The target is the T20D4.11-like domain-containing protein from Caenorhabditis nigoni.

Target sequence: MLDSKLLKFSMAIEFPECRDKMESNKTACFENWDPFPDALDEEKDEKKKEELKKDGCKNYFGKDKCLKKFITETCSEKEWQRFHDHFISYGNFFLSCDFKDV

Starting minibinder sequence: SKLSFRAQLIANILLHSALRVIERGGPSREIRDAFRILRKYAGEGYSMETPEDVIRTLMSMSDDELERMEERTMSSPEGRKALKRLFKYIYAPP

In silico complex, binder last:
């Protein structure tokens, strides 16, 4: 019998088949993925901090959206869409990004 | 009382990073340190020393305690950094 509190916290972030494939096919894009750099929390100049947030939002799915390419090729476009929809919540949460065109 | 979406995101990160620690056979020093930082925002009487402790703590915290944890964590540069490290850990291949 599943505990209803754990189900409450269990968002759809488990992609077991896709995850196994991604772990077997490491990529520099995913290893270099750092959407929330430490500099963002250390920078005191509000103008520079806003530039860091803007860059984080622009490259949230990697440089040139390389995460989209990797997940689509490794798994499928359907799994990419699940990853995308799940992760835009965290982008808004941490960076206040507007993902209307993503 | 109703748990906000933001507090659910915090609980989700804690839960899934703890599950990854179990799956991967233990935490790195960085991940252990991140849990120790976040334990400070959960309140007195809670432990996050092991992934089992993290899960037990999540099961024991009230909705109001989780809301306050979210506020305290996100108001702190240290807390945000720890949470971001756990978030990346969930999805980064070993």
């Amino acid at each position: 019998m599943l505990d209803s509190k754990l189900l409450k916290f269990s968002m759809a972030i488990e992609f077991p088949e896709c995850r196994d494939k991604m772990e077997s096919n490491k990529t520099a894009c995913f290893e270099n993925w750092d959407p929330f750099p430490d500099a963002l929390d250390e920078e005191k100049d509000e103008k520079k901090k806003e530039e860091l947030k803007k860059d984080g939002c622009k490259n949230y799915f990697g440089k040139d959206k390389c995460l989209k390419k990797f997940i689509t090729e490794t798994c499928s476009e359907k799994e990419w869409q699940r990853f995308h929809d799940h992760f835009i919540s965290y982008g808004n949460f941490f960076l206040s990004c507007d993902f209307k065109d993503v | 009382s109703k748990l906000s979406f933001r507090a659910q995101l915090i609980a989700n990160i804690l839960l899934h990073s703890a599950l990854r620690v179990i799956e991967r056979g233990g935490p790195s020093r960085e991940i252990r340190d991140a849990f120790r930082i976040l334990r400070k925002y959960a309140g007195e009487g809670y432990s996050m020393e092991t992934p089992e402790d993290v899960i037990r703590t999540l099961m024991s915290m009230s909705d109001d305690e989780l809301e306050r944890m979210e506020e305290r964590t996100m108001s702190s540069p240290e807390g945000r950094k720890a949470l971001k490290r756990l978030f990346k850990y969930i999805y980064a291949p070993p």

Every structure and binding outcome here is a computed prediction, and none has been measured.

## Trial 1: positions 9 and 70

In a word, the prediction for L9→D + E70→R is worse. In the starting binder, L9 on helix 1 lies against target M11, Y90 and F93, while E70 on helix 4 grazes target F93. The variant has no reliable pose. Putting a carboxylate among those nonpolar and aromatic side chains is a likely cost, though the arginine may contribute. The starting design stays.

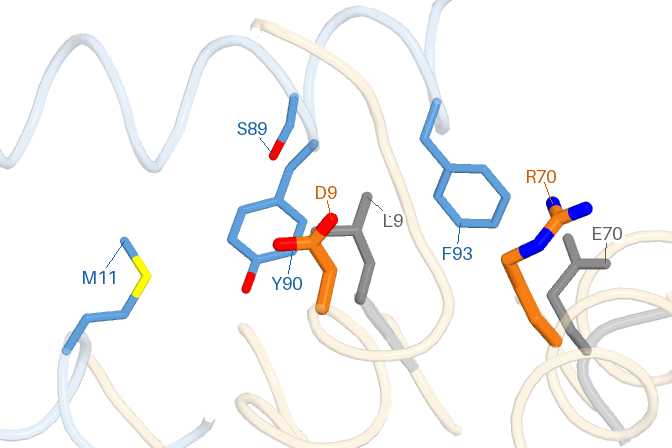
L9→D + E70→R near target M11, Y90 and F93, with old side chains gray, new ones orange and target residues blue. The close-ups each come from a single predicted structure, whose polar contacts are dashed; a bond that most other predictions lack is treated as absent in the text.

## Trial 2: positions 58 and 59

Modelling L58→R + M59→R suggests poorer binding. On binder helix 3, L58 makes a backbone hydrogen bond to target K5, and M59 rests on target D3 and L6. With both arginines, the binder cannot be placed with confidence. Added positive charge beside a target lysine may be unfavorable, as may losing nonpolar side chains. Neither change is kept.

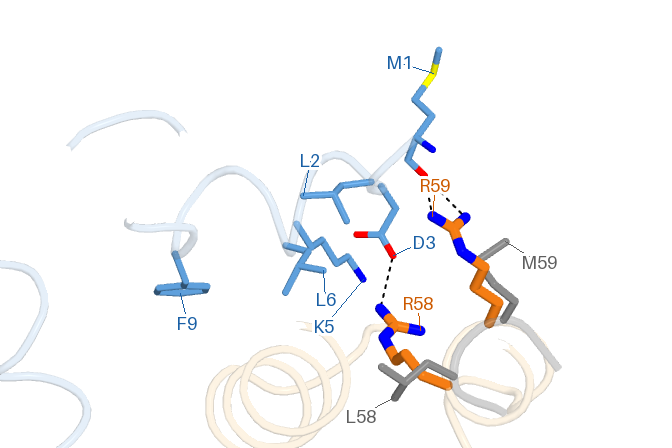
L58→R + M59→R beside target L2, D3, K5 and L6.

## Trial 3: positions 5 and 20

With F5→Y + R20→Q in place, the binder is predicted to underperform the starting design. Both sit on helix 1. The tyrosine adds a hydrogen bond to target S89 but lacks the phenylalanine's contact with target M11. The glutamine gives up the arginine's salt bridge to target E14 and its packing on target R19. The pose shifts and several backbone hydrogen bonds disappear, so blame is hard to assign. The pair is dropped.

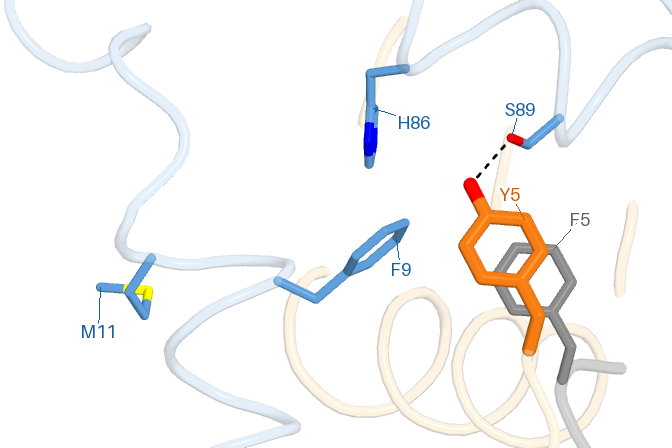
F5→Y with target F9, M11, H86 and S89.

## Trial 4: positions 74 and 93

Bottom line on M74→I + P93→W: poorer predicted binding. On helix 4, methionine reaches target F93 and F94, whereas the shorter isoleucine reaches only F93. In the binder's tail, proline lies against target E23, K26 and F30; tryptophan hydrogen-bonds to E23 but leaves the other two. Reduced packing at either site could explain the result, and the starting design remains.

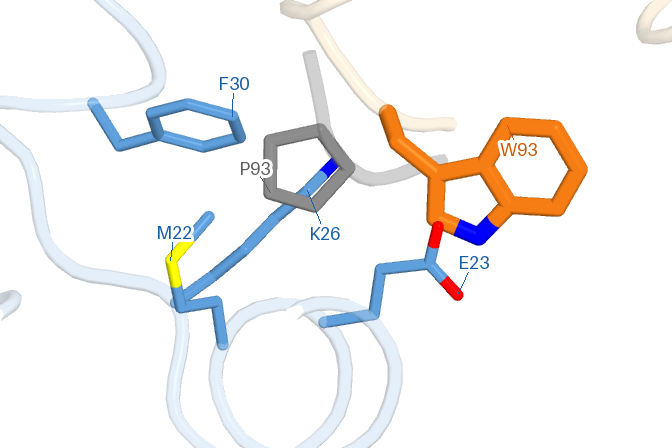
P93→W near target E23, K26 and F30.

## Trial 5: positions 15 and 90

With L15→A + I90→W applied, binding is expected to be enhanced. Alanine on helix 1 gives up the leucine's contacts with target L6 and F9. On helix 5, where isoleucine had no consistent contact, tryptophan lies against target F87 and Y90 and hydrogen-bonds to target E14. Binder Y91 and A92 also pick up aromatic neighbors. The gain may come from fuller coverage of the target's aromatic surface, though neither change is tested alone. Both carry forward.

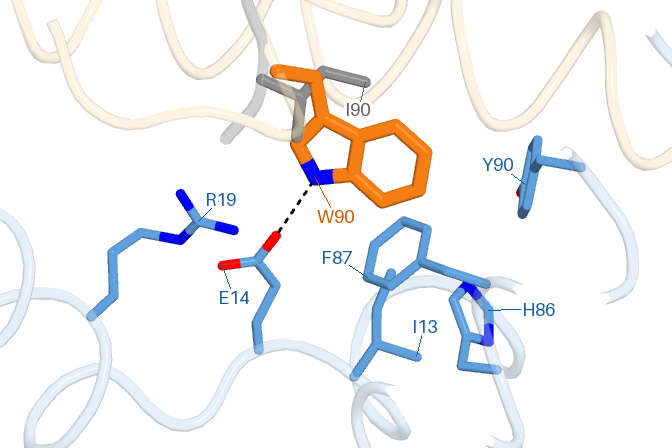
I90→W among target E14, F87 and Y90.

## Trial 6: positions 87 and 92

Summed up briefly, the forecast for F87→Q + A92→M is much worse. Binder F87, on helix 5, nestles among target W33, F36, F87, Y90 and F94, and A92 in the tail touches target F30. No dependable pose emerges for the variant. A polar amide is plausibly a poor substitute for a ring in such an aromatic pocket. The trial 5 design stands.

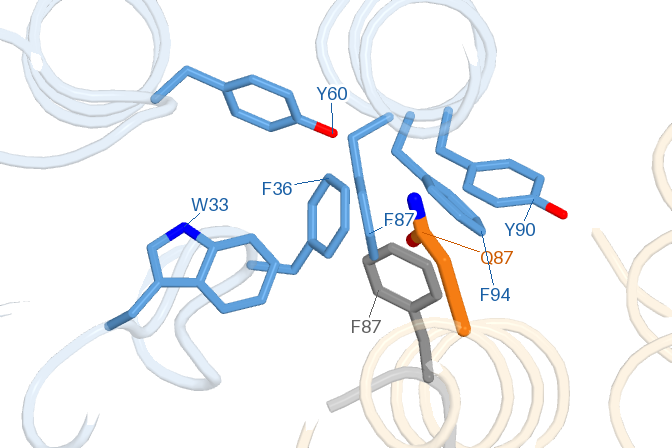
F87→Q with target W33, F36, F87, Y90 and F94.

## Trial 7: positions 6 and 8

The calculation for R6→G + Q8→M points to weaker binding. On helix 1, the long arginine lies against target F93, which glycine hardly reaches. Position 8 has no lasting contact before or after. Binder I10 also loses target F93, and binder N12 loses its hydrogen bond to target Y90. Glycine may both remove packing and loosen the helix. These changes are set aside.

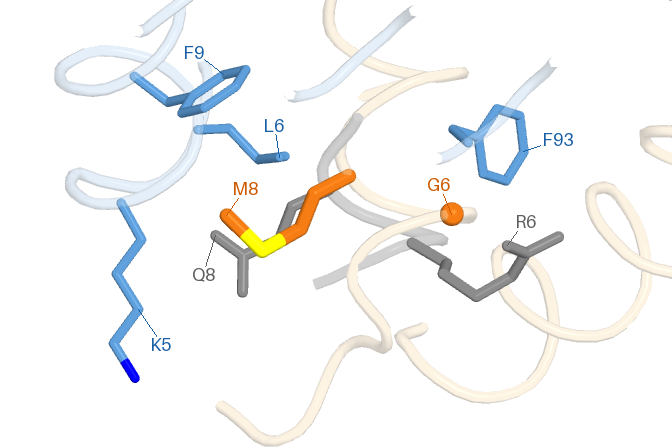
R6→G + Q8→M near target K5, L6, F9 and F93.

## Trial 8: positions 80 and 81

Carrying R80→Y + K81→Q, the binder falls far short of the best design so far in the prediction. These helix 5 residues face an acidic patch: R80 forms a salt bridge with target D41, and K81 with target E42. Tyrosine lies on target F94 instead, and glutamine only brushes D41. Removing both positive charges probably costs more than the new contacts return, so the pair is discarded.

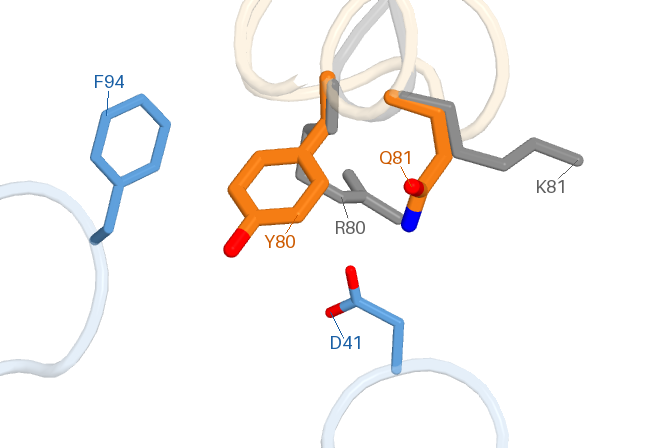
R80→Y + K81→Q near target D41 and F94, with the old binder laid onto the new pose.

## Trial 9: positions 8 and 10

The verdict on Q8→R + I10→Q: reduced predicted binding. On helix 1, arginine makes only glancing contact with target K8, F9 and M11, where Q8 had no steady partner. Glutamine at position 10 loses the isoleucine's packing on target F93, and binder W90 loses its hydrogen bond to target E14. A polar residue at 10, or positive charge near the target lysine, could be responsible. Neither is retained.

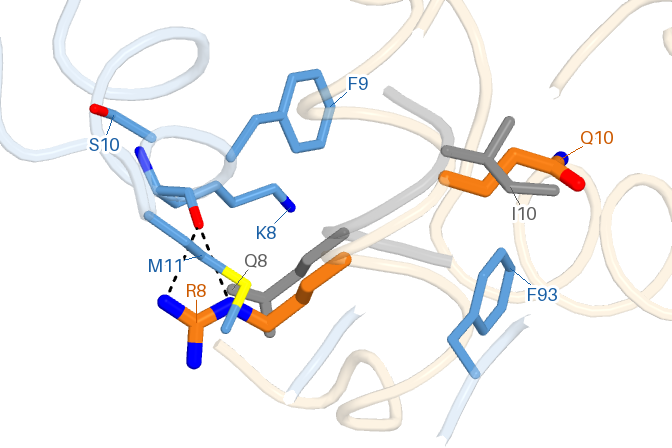
Q8→R + I10→Q near target K8, F9, M11 and F93.

## Trial 10: positions 5 and 10

Once F5→Y + I10→M is applied, binding is predicted to improve. The tyrosine hydroxyl hydrogen-bonds to target S89, where phenylalanine only packed. Methionine touches target F93 more lightly than isoleucine did. The hydrogen bond is a tempting explanation, but it also formed in trial 3, with a different partner change and a worse outcome, so its value may depend on context. Both changes join the best design so far.

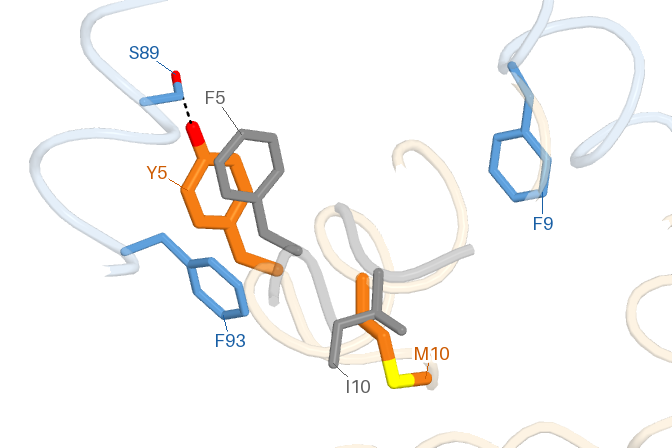
F5→Y + I10→M with target F9, S89 and F93.

## Trial 11: positions 5 and 87

Put briefly, Y5→P + F87→L is predicted to be far worse. Proline loses the hydrogen bond to target S89 and, lacking a backbone NH, may disturb the start of helix 1. Leucine stays in the aromatic pocket but no longer reaches target W33. Being nonpolar may not be enough at binder position 87, although the proline confounds that reading. The trial 10 design stays.

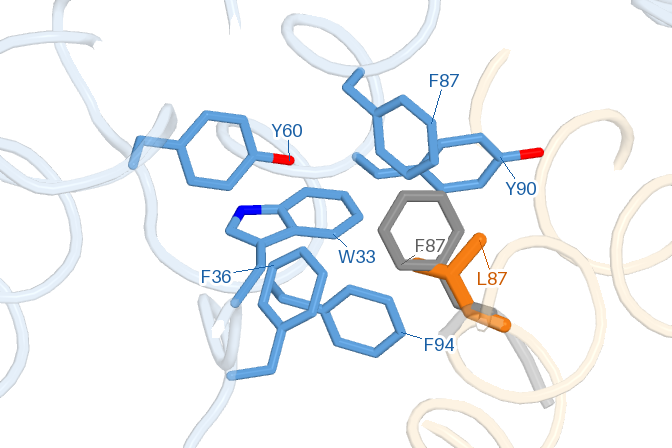
F87→L among target W33, F36, F87, Y90 and F94.

## Trial 12: positions 19 and 55

Modelling L19→M + I55→V suggests essentially unchanged binding. These binder positions, on helices 1 and 3, make no sustained contact with the target before or after. Conservative nonpolar swaps that leave the contacts alone would be expected to matter little. With no clear gain, they are not carried forward.

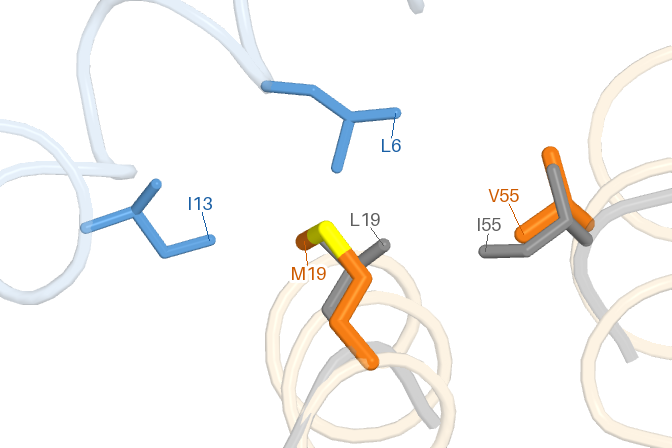
L19→M + I55→V with target L6 and I13.

## Trial 13: positions 8 and 74

With Q8→E + M74→F in place, the modelled binder greatly underperforms the best design so far. Glutamate just grazes target K8, and phenylalanine touches target F93 and F94, as methionine did. Binder A92 loses target F30, while binder W90 gains target H86. These modest differences do not explain so large a drop. Both changes are dropped.

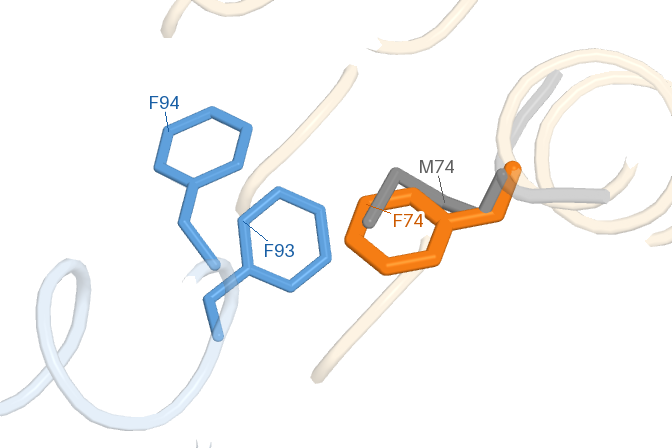
M74→F against target F93 and F94.

## Trial 14: positions 9 and 94

Bottom line on L9→V + P94→E: much poorer predicted binding. Valine keeps target Y90 and F93 but falls short of target S89, and the hydrogen bond from binder Y5 moves to that serine's backbone. At the binder's C terminus, proline rested on target E23; glutamate leaves it and only skims target K26. Shorter reach at 9 and charge repulsion at 94 are both plausible causes. Neither change survives.

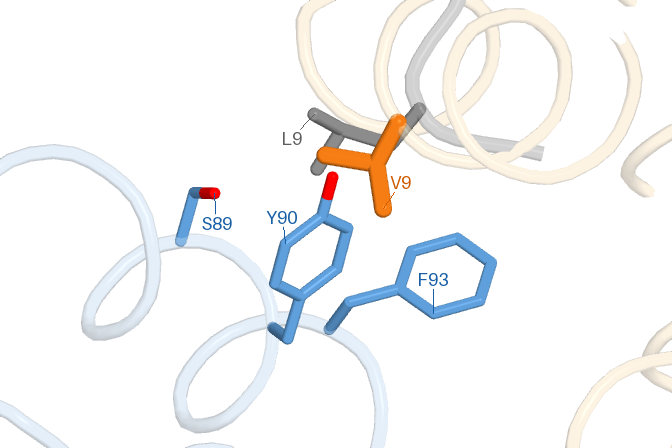
L9→V beside target S89, Y90 and F93.

## Trial 15: positions 84 and 92

With K84→I + A92→M applied, binding is expected to strengthen. Isoleucine on helix 5 keeps the lysine's packing on target F36 and F94 but gives up its salt bridge to target D41. Methionine extends beyond the alanine's contact with target F30 to reach target W33 and F87. Binder R80 gains a hydrogen bond to the backbone of target F94.

Nonpolar packing seems to outweigh the lost salt bridges, which include those of binder K81 and R85. A92→M also appeared in trial 6, which suggests that F87→Q was the main problem there. Both changes carry forward.

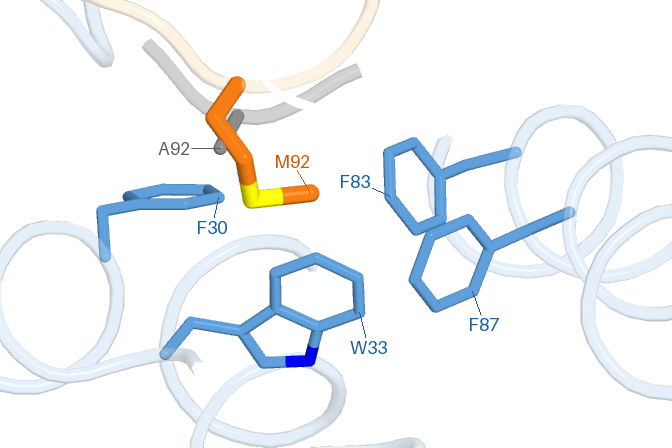
A92→M among target F30, W33, F83 and F87.

## Trial 16: positions 6 and 87

In two words, the prediction for R6→K + F87→I is much worse. Lysine still lies against target F93, as arginine did. Isoleucine keeps target F87, Y90 and F94 but loses W33 and F36. Binder K81 and R85 regain their salt bridges without rescuing the design. As with glutamine and leucine, the likely shortcoming is the missing ring that spans the pocket. The trial 15 design holds.

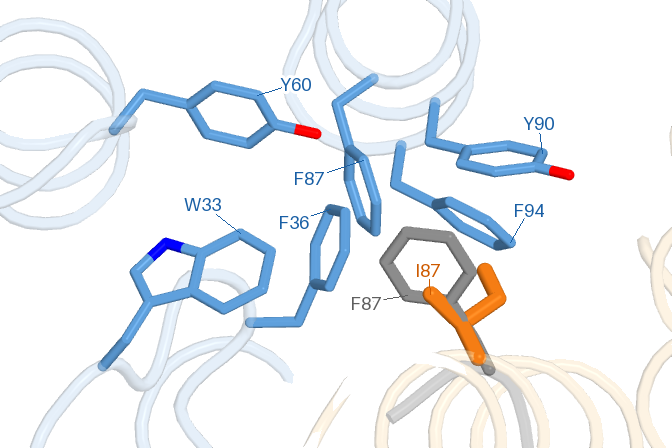
F87→I with target W33, F36, F87, Y90 and F94.

## Trial 17: positions 20 and 83

The computed result for R20→K + L83→Q suggests far weaker binding. Binder R20 packs against target R19 despite their like charges, and lysine loses that contact. On helix 5, leucine touches target F93 and F94, while glutamine keeps only F94. A polar group beside those rings may be costly, but position 20 also changed in the unfavorable trial 3 and could matter too. The pair is not kept.

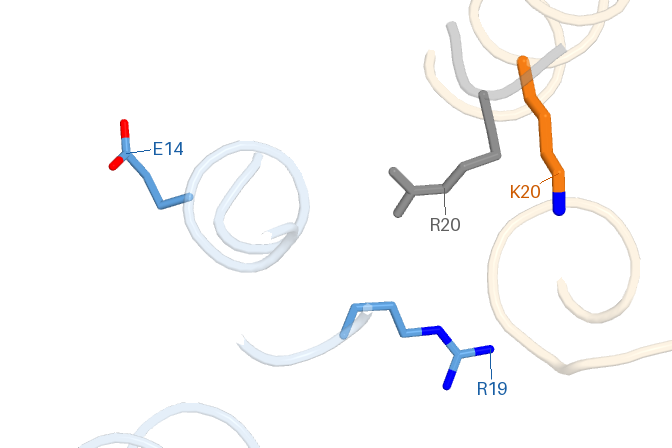
R20→K near target E14 and R19.

## Trial 18: positions 13 and 91

With I13→R + Y91→F in place, the binder is predicted to trail the best design so far by a wide margin. On helix 1, isoleucine lies against target Y90 and F94; arginine abandons both and grazes target F15. Removing the hydroxyl at binder position 91 loses a hydrogen bond to the backbone of target F87, and the ring now sits by target M22, F30 and F83. The pose shifts, perhaps because a charge fits poorly at 13 or because the hydroxyl helped locate helix 5. Both changes are discarded.

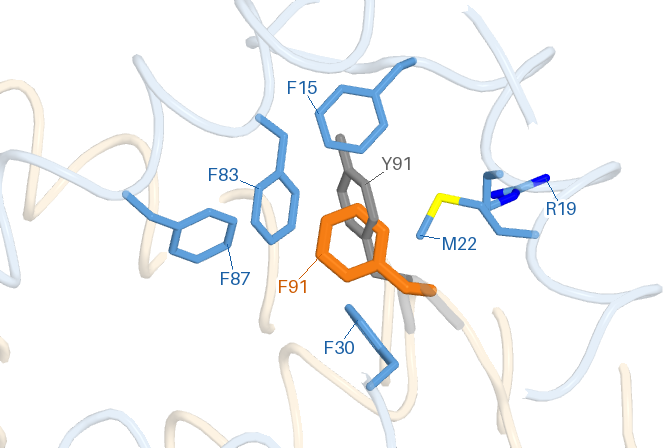
Y91→F near target M22, F30, F83 and F87, with the old binder laid onto the new pose.

## The final design

The overall best is the trial 15 design, carrying F5→Y + I10→M + L15→A + K84→I + I90→W + A92→M. It is predicted to bind far better than the start, with a confidently modelled interface.

Final sequence: SKLSYRAQLMANILAHSALRVIERGGPSREIRDAFRILRKYAGEGYSMETPEDVIRTLMSMSDDELERMEERTMSSPEGRKALIRLFKYWYMPP

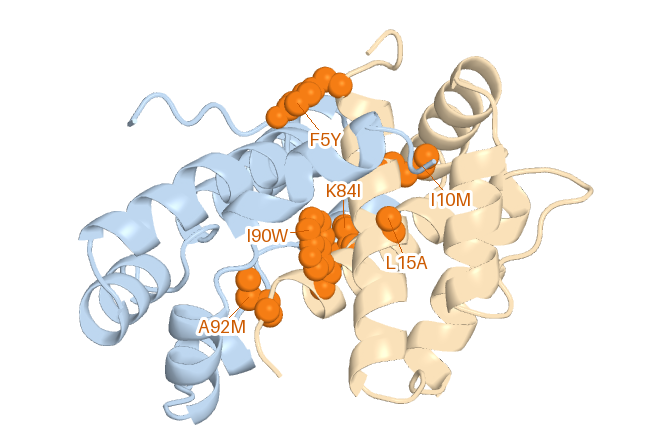
The final complex, with the target pale blue, the binder pale orange and side chains that differ from the start as orange spheres.

## What this target wants

The predictions favor broad coverage of the target's aromatic surface: F30, W33, F36, F87, Y90, F93 and F94. Binder position 87 appears central and prefers phenylalanine to every replacement tried. Around it, the favored design places nonpolar L9, I13, M74, L83 and I84, with W90, Y91 and M92 extending the packing.

At the edges, the predictions favor binder Y5 hydrogen-bonding to target S89, R6 against target F93, R20 against target R19, and R80 paired with target D41. The tail prolines lie along target F30 and E23. Some salt bridges seem expendable when packing improves.

The modelled results argue against polar or charged residues at binder positions 9, 13, 83 and 87, shorter side chains that lose reach, glycine or proline early in helix 1, and neutralizing positions 80 and 81 together. Because every trial pairs its changes, these preferences for single positions remain inferences.